Antibody mutations against a bacterial antitoxin

An arginine in a loop of the target, a bacterial antitoxin, was the most distinctive residue of the site: in the starting antibody Fv, both the heavy and light chains converged on it. Nearby lay another loop arginine and a helix bearing leucines and acidic residues.

Target: MGTMEDRIIVNPKIMLGKPVIKGTRITVEVILEKLAAGFTKEEILLDYPRLTEKDVHAVLEYASKLVRKLEPPKYAQTPFAKISR

Starting design: VH: EVQLQESGPGLVKPGGSLSLSCAASGFTFSSYRMSWVRQTPERGLEWVAYITSKGLTRYAPSTVKGRFTVSRDNAKNTLYLQMNSLTSEDTAVYYCAATDAEKPHGFLYWGQGTLVTVSS VL: DIQMTQSPASLSASVGDRVTITCRASENIDNYLAWYQQKPGKSPKLLVYNADSLEEGVPSRFSGSGSGTDFSLTISSLQPEDFATYYCQHDYTSHITFGSGTKLEIK

Co-folded model of the target and the binder:
Amino acid sequence: MGTMEDRIIVNPKIMLGKPVIKGTRITVEVILEKLAAGFTKEEILLDYPRLTEKDVHAVLEYASKLVRKLEPPKYAQTPFAKISR
Amino acid sequence: EVQLQESGPGLVKPGGSLSLSCAASGFTFSSYRMSWVRQTPERGLEWVAYITSKGLTRYAPSTVKGRFTVSRDNAKNTLYLQMNSLTSEDTAVYYCAATDAEKPHGFLYWGQGTLVTVSS
Amino acid sequence: DIQMTQSPASLSASVGDRVTITCRASENIDNYLAWYQQKPGKSPKLLVYNADSLEEGVPSRFSGSGSGTDFSLTISSLQPEDFATYYCQHDYTSHITFGSGTKLEIK
Repeated sequence: MGTMEDRIIVNPKIMLGKPVIKGTRITVEVILEKLAAGFTKEEILLDYPRLTEKDVHAVLEYASKLVRKLEPPKYAQTPFAKISR
Repeated sequence: EVQLQESGPGLVKPGGSLSLSCAASGFTFSSYRMSWVRQTPERGLEWVAYITSKGLTRYAPSTVKGRFTVSRDNAKNTLYLQMNSLTSEDTAVYYCAATDAEKPHGFLYWGQGTLVTVSS
Repeated sequence: DIQMTQSPASLSASVGDRVTITCRASENIDNYLAWYQQKPGKSPKLLVYNADSLEEGVPSRFSGSGSGTDFSLTISSLQPEDFATYYCQHDYTSHITFGSGTKLEIK
């Protein structure tokens, strides 16, 4: 289950402090971008031969924890039309 | 103990086809990425193709473009290489090799190699 | 299309010598480099992965170093069983390539 902390490293000297998969310079961000573009976990593992299935799961768990800790914007709590997306 | 053993015919004429197999034992075959690597004295070691545990494949583009097909049968613990349209440049010792999908630290296990000769 | 250039192509040395073999990548491959040992008539054996990590069971006289484009394998005190051909290999991309090899011979 939760081995995300063991697999995701934040170090200011690596990729300017962006979260990376431990033992690599592959960012959490680039893996999320691939998933958002429709790549499957299996296709990512094919293209990143140094990654494991647990690494991809750790990326998703890391992102989930970040989203969970975000406080909703005050404007989203106020019912007014606002900024388009 | 871990064993990878290649098999297949040793001699084929130019333009011909050949199938290689690699029987695996002593490890959980379905958890390993499997590769074919070939070797000649002149060119050294050359990666040919790999296939993931889920059946996705990658090939060395200039060497095997459209001519080679890698496959696996996890129920039989066997890796295959189908080689078509062979030329003398394909003469080599062919190894199967294994990489743990959970610790992808290069080619950990190797077969003994099988010689493929493409000659008239 | 990452080329791996090894040097020297061959090397003669005596038991007890310190030996260093180099490998240069045509592009930055971070630390995605492995070293293999191959004895005549045998298949390759993984020695080092991630540029500087020893595979289990490999003697501590072997060490790897480097990152980016320049890498080396050092044998601190050569033993009779170390005379072999050594190859570097990258897996920075899914197009895996090997160096041309360095043959280490007894002087």

Computation, rather than measurement, supplied every structure and every verdict on whether binding rose, fell or held. Residues are numbered sequentially along each chain, not by an antibody convention, and antibody residues are marked heavy or light. Each candidate was compared with the parent, the best design up to that point.

1. Heavy Tyr50→Gly removed a CDR-H2 side chain that lay against target Leu46 and hydrogen-bonded to its backbone. Computed binding went down. The complex could not be modelled reliably, plausibly because glycine supplied neither the ring nor the hydroxyl.

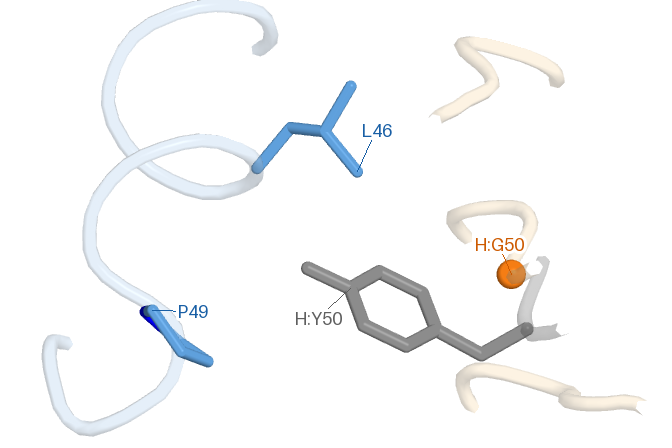
Heavy Tyr50→Gly near target Leu46 and Pro49, with the old side chain in gray, the new in orange and target residues in blue. Throughout, dashed lines are the polar contacts of just the one model drawn; the text follows the consensus of the predictions, so the two can differ.

2. Light Asn50→Lys replaced a CDR-L2 amide that hydrogen-bonded to target Arg50, the central arginine. The candidate lost computed binding and had no dependable placement. Lysine cannot accept a side-chain hydrogen bond, and its charge would probably have repelled the arginine.

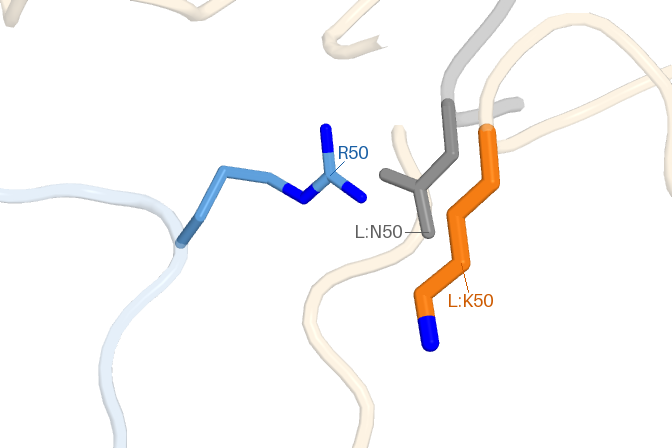
Light Asn50→Lys beside target Arg50.

3. Heavy Thr52→Leu altered a CDR-H2 residue resting on target Leu46. Computed binding went up, and this candidate became the parent. The leucine reached both Leu45 and Leu46 of the target, while heavy Lys54 gained a salt bridge to target Glu42. A longer, nonpolar side chain apparently covered the helix's hydrophobic patch better.

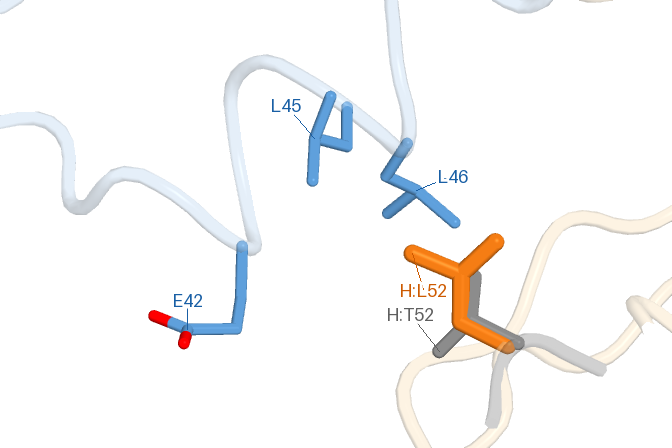
Heavy Thr52→Leu with target Glu42, Leu45 and Leu46.

4. Heavy Tyr50→Met was paired with heavy Leu56→Val. The tyrosine had held target Leu46 by packing and a hydrogen bond, and the leucine had spanned target Glu42, Glu43 and Leu46. Together they lowered computed binding and left the complex uncertain. The lost hydroxyl or valine's shorter reach could each have been responsible.

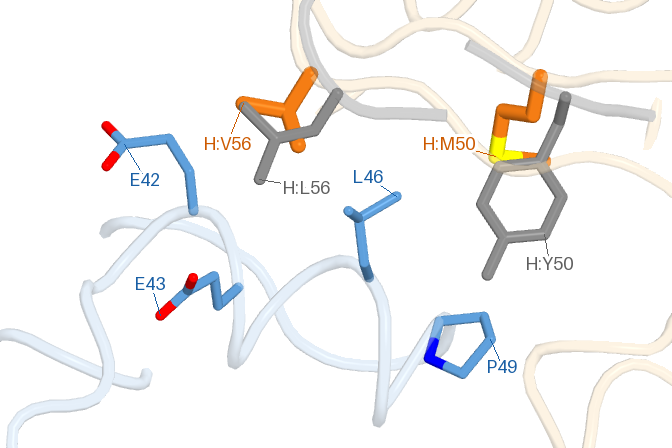
Heavy Tyr50→Met and Leu56→Val with target Glu42, Glu43, Leu46 and Pro49.

5. Heavy Lys54→Arg kept the positive charge of a residue salt-bridged to target Glu42. Computed binding went down. The arginine retained the bridge and packed against the glutamate, but also came close to target Lys41, where repulsion may have outweighed the added contact.

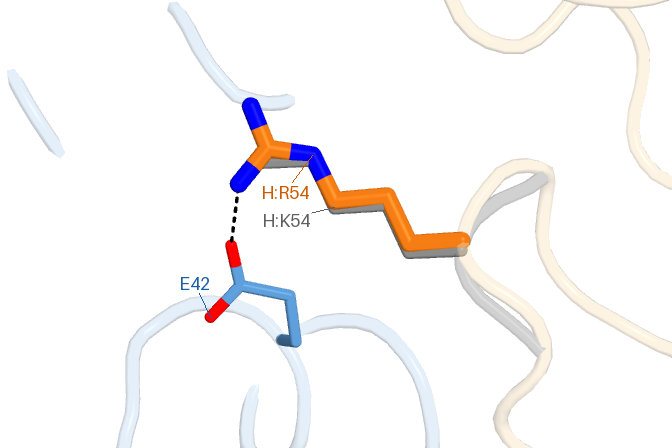
Heavy Lys54→Arg beside target Glu42.

6. Light Asn50→Ser and light Ser94→Val changed, respectively, a hydrogen-bond partner of target Arg50 and a CDR-L3 residue lying against target Asp47. A steep fall in computed binding followed, with no trustworthy model of the complex. Serine may have been too short to reach the arginine, or valine ill suited to a carboxylate neighbour; the two effects were not separated.

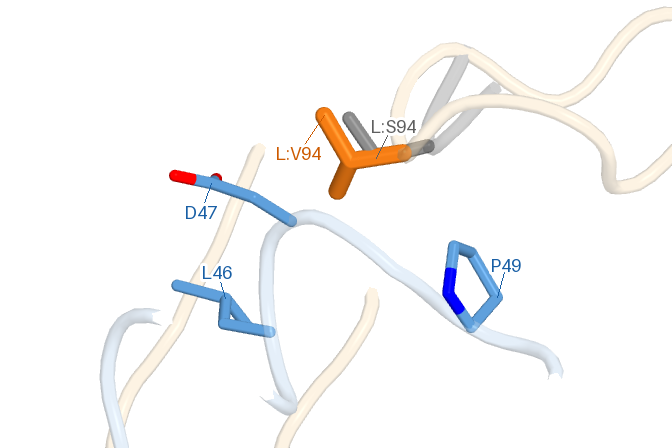
Light Ser94→Val near target Leu46, Asp47 and Pro49.

7. Heavy Tyr50→Glu put an acid in place of the ring that covered target Leu46 and bonded to its backbone. Computed binding went down sharply, and the antibody could not be placed with confidence. A charge against a leucine, near target Asp47, was probably costly. Like glycine and methionine, glutamate also lacked the aromatic ring and its hydroxyl.

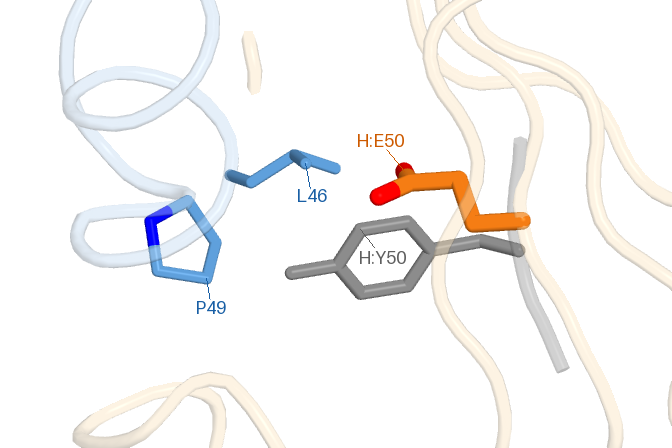
Heavy Tyr50→Glu near target Leu46 and Pro49.

8. Heavy Leu52→Ile accompanied light Thr93→Val. The leucine had covered target Leu45 and Leu46, whereas the threonine had only grazed target Pro49. For this pair, computed binding dropped. The isoleucine met target Glu42 instead of the leucines, the valine contacted target Ile26 and Tyr48, and light Asp30 lost its salt bridge to target Arg25. The new contacts seemingly did not repay those lost, although neither mutation could be blamed individually.

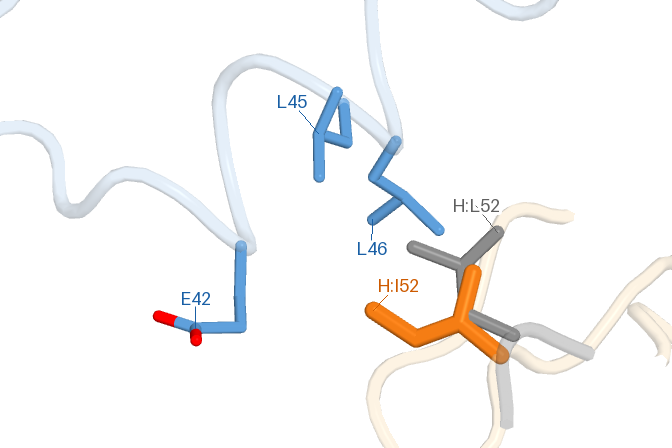
Heavy Leu52→Ile with target Glu42, Leu45 and Leu46.

9. Light Tyr32→Ala truncated a CDR-L1 residue that leaned on target Thr24 and Arg50 and hydrogen-bonded to the backbone of target Arg25. Computed binding rose, and the mutation was carried forward. Alanine kept only the Arg50 contact, but neighbouring light Asn31 gained a hydrogen bond to that arginine. Removing the ring may have let the loop settle more closely around it.

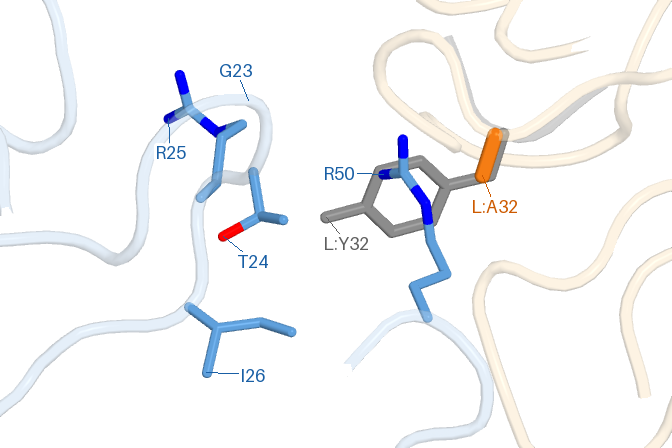
Light Tyr32→Ala with target Gly23, Thr24, Arg25, Ile26 and Arg50.

10. Heavy Glu102→Pro changed a CDR-H3 residue that only brushed target Thr52. The result was lower computed binding. Proline brushed the same threonine, so the contacts offered no explanation, though the lost charge or a stiffer backbone might have mattered.

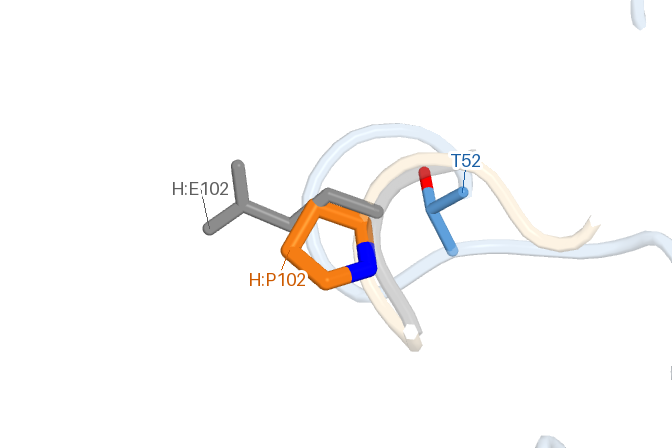
Heavy Glu102→Pro near target Thr52.

11. Heavy Lys54→Glu was combined with light Asn50→Lys. The lysine had packed against target Glu42 and formed a salt bridge with it, and the asparagine had hydrogen-bonded to target Arg50. Computed binding fell a long way, and no reliable arrangement emerged. Both mutations presumably set like charges face to face. The light-chain mutation had already been unfavorable alone, but the glutamate's share was unknown.

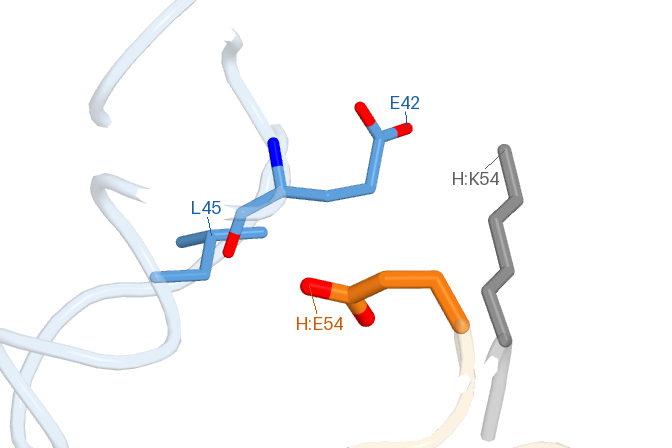
Heavy Lys54→Glu near target Glu42 and Leu45, with the candidate laid onto the parent's pose.

12. Heavy Arg58→Lys exchanged one base for another at a CDR-H2 position that lay on target Leu46 and formed a salt bridge with target Asp47. Down went computed binding, by a large margin, leaving the docking in doubt. Charge alone appeared insufficient: arginine's longer reach and flat guanidinium group may have served both contacts at once.

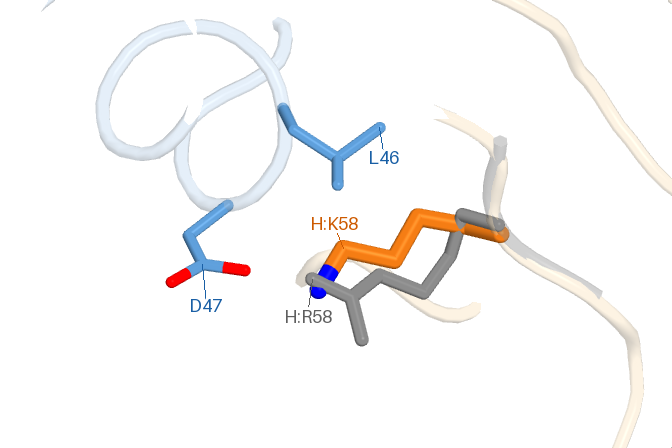
Heavy Arg58→Lys near target Leu46 and Asp47, with the candidate laid onto the parent's pose.

13. Light Thr93→Ala shortened a CDR-L3 residue in only marginal contact with target Asp47 and Pro49. Computed binding went down heavily, and the model gave no secure placement. Such faint contacts did not explain the loss. The threonine may have supported the shape of its loop, perhaps through the hydroxyl that both alanine and the earlier valine lacked.

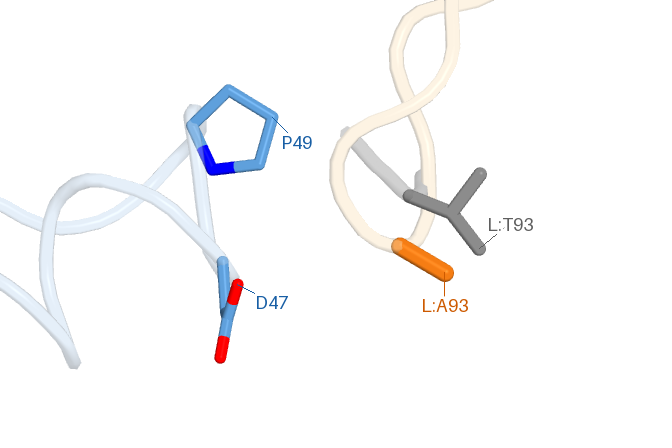
Light Thr93→Ala near target Asp47 and Pro49, with the candidate laid onto the parent's pose.

14. Light Asn28→Asp added a charge at a CDR-L1 position with no consistent target contact. This raised computed binding and gave a new parent. The aspartate formed a salt bridge with target Arg25, and light Asp30 gained one with target Arg50. With almost no change in size, the likely benefit was a better electrostatic match to the two arginines.

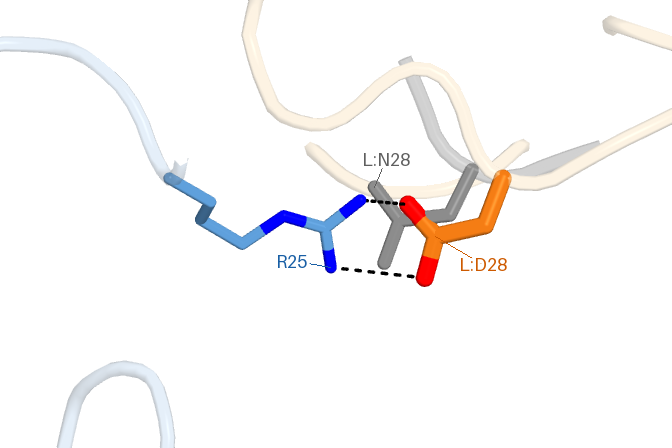
Light Asn28→Asp beside target Arg25.

15. Heavy Glu102→Leu replaced an acid that lay at the fringe of target Thr52 and Lys54 in this parent. The candidate showed a large decline in computed binding. Leucine made only glancing contact with Thr52, and light Asn50 lost its hydrogen bond to target Arg50. Since proline had also fared poorly, this polar edge may have preferred a carboxylate to a nonpolar side chain.

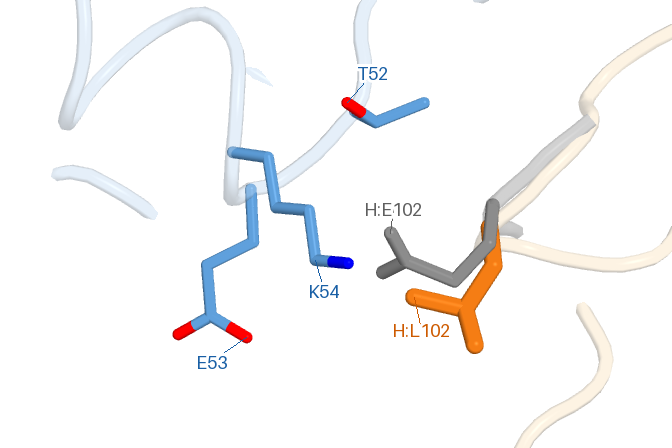
Heavy Glu102→Leu near target Thr52, Glu53 and Lys54.

16. Heavy Leu52→Asp introduced a charge where the leucine had covered target Leu45 and Leu46. Computed binding went down markedly. Aspartate kept only the Leu46 contact; heavy Leu56 also lost touch with target Glu43, and light Ser94 with target Asp47. A short acid probably suited neither the hydrophobic patch nor the acidic residues around it.

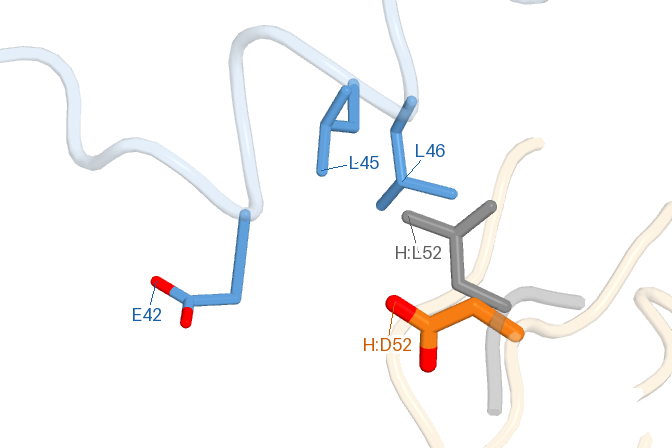
Heavy Leu52→Asp with target Glu42, Leu45 and Leu46.

17. Heavy Leu52→Lys came with heavy Pro104→Leu. The leucine had sat on target Leu45 and Leu46, and the CDR-H3 proline on target Arg50 and Thr52. Much computed binding was lost, and the complex could not be resolved with any certainty. A charge on the leucine patch, a loosened CDR-H3 or both could have been the cause.

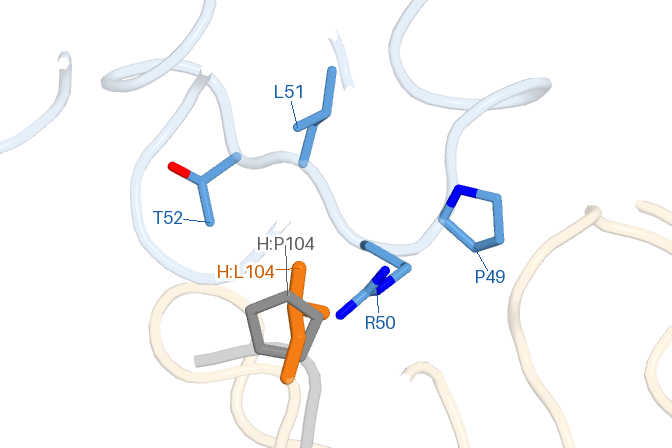
Heavy Pro104→Leu with target Pro49, Arg50, Leu51 and Thr52.

18. Heavy Thr57→Val and heavy Ala101→Ser changed two peripheral residues, the former skimming target Leu46 and the latter target Leu51 and Thr52. Computed binding went up, and both were kept. Their own contacts remained just as faint, but heavy Tyr50 now also packed against target Pro49. A small adjustment of the loops was a possible cause, attributable to neither mutation alone.

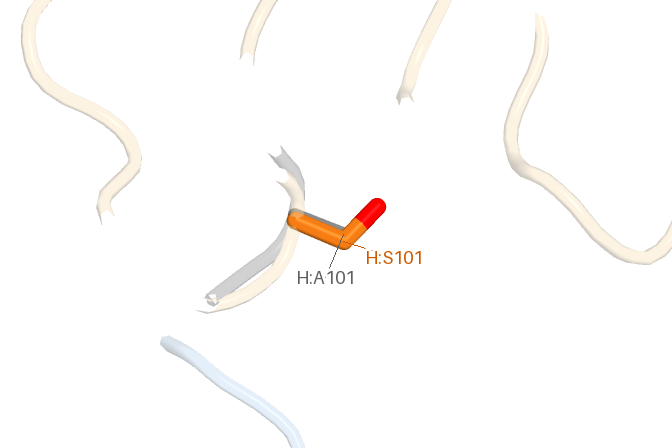
Heavy Ala101→Ser, with no target residue close enough to be drawn.

This last candidate was the best overall. It carried heavy Thr52→Leu, Thr57→Val and Ala101→Ser, with light Asn28→Asp and Tyr32→Ala. Its computed binding stood far above that of the starting design, and its interface was predicted with confidence.

Final design: VH: EVQLQESGPGLVKPGGSLSLSCAASGFTFSSYRMSWVRQTPERGLEWVAYILSKGLVRYAPSTVKGRFTVSRDNAKNTLYLQMNSLTSEDTAVYYCAATDSEKPHGFLYWGQGTLVTVSS VL: DIQMTQSPASLSASVGDRVTITCRASEDIDNALAWYQQKPGKSPKLLVYNADSLEEGVPSRFSGSGSGTDFSLTISSLQPEDFATYYCQHDYTSHITFGSGTKLEIK

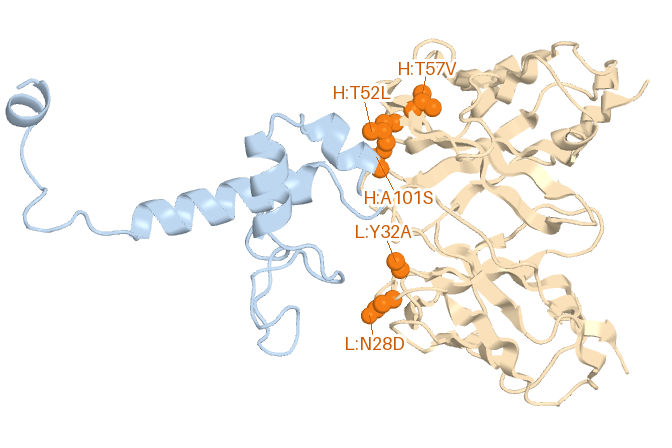
The whole final complex, with the target in pale blue, the antibody in pale orange and side chains that differ from the start as orange spheres.

On the target's helix, the predictions favored nonpolar cover for Leu45 and Leu46, flanked by positive charges. Heavy Leu52, Leu56 and Tyr50 provided the cover, with the tyrosine also bonding to the Leu46 backbone. Heavy Lys54 paired with target Glu42 and heavy Arg58 with target Asp47, and neither did as well when swapped for the other base. Heavy Arg33 held the backbone of target Pro49 but was never varied.

Around target Arg25 and Arg50, the predictions favored acids and hydrogen-bond acceptors: light Asp28, Asp30, Asn31 and Asn50. A small residue at light position 32 was preferred to tyrosine, and light Asp91 and heavy Pro104 lay against Arg50. At the edge, heavy Glu102 formed a salt bridge with target Lys54 in the final model.

The computed results argued against acids on the leucine patch, a positive charge facing target Arg50, and the loss of heavy Tyr50. They also argued against treating light Thr93 or heavy Glu102 as free to change merely because their contacts looked slight.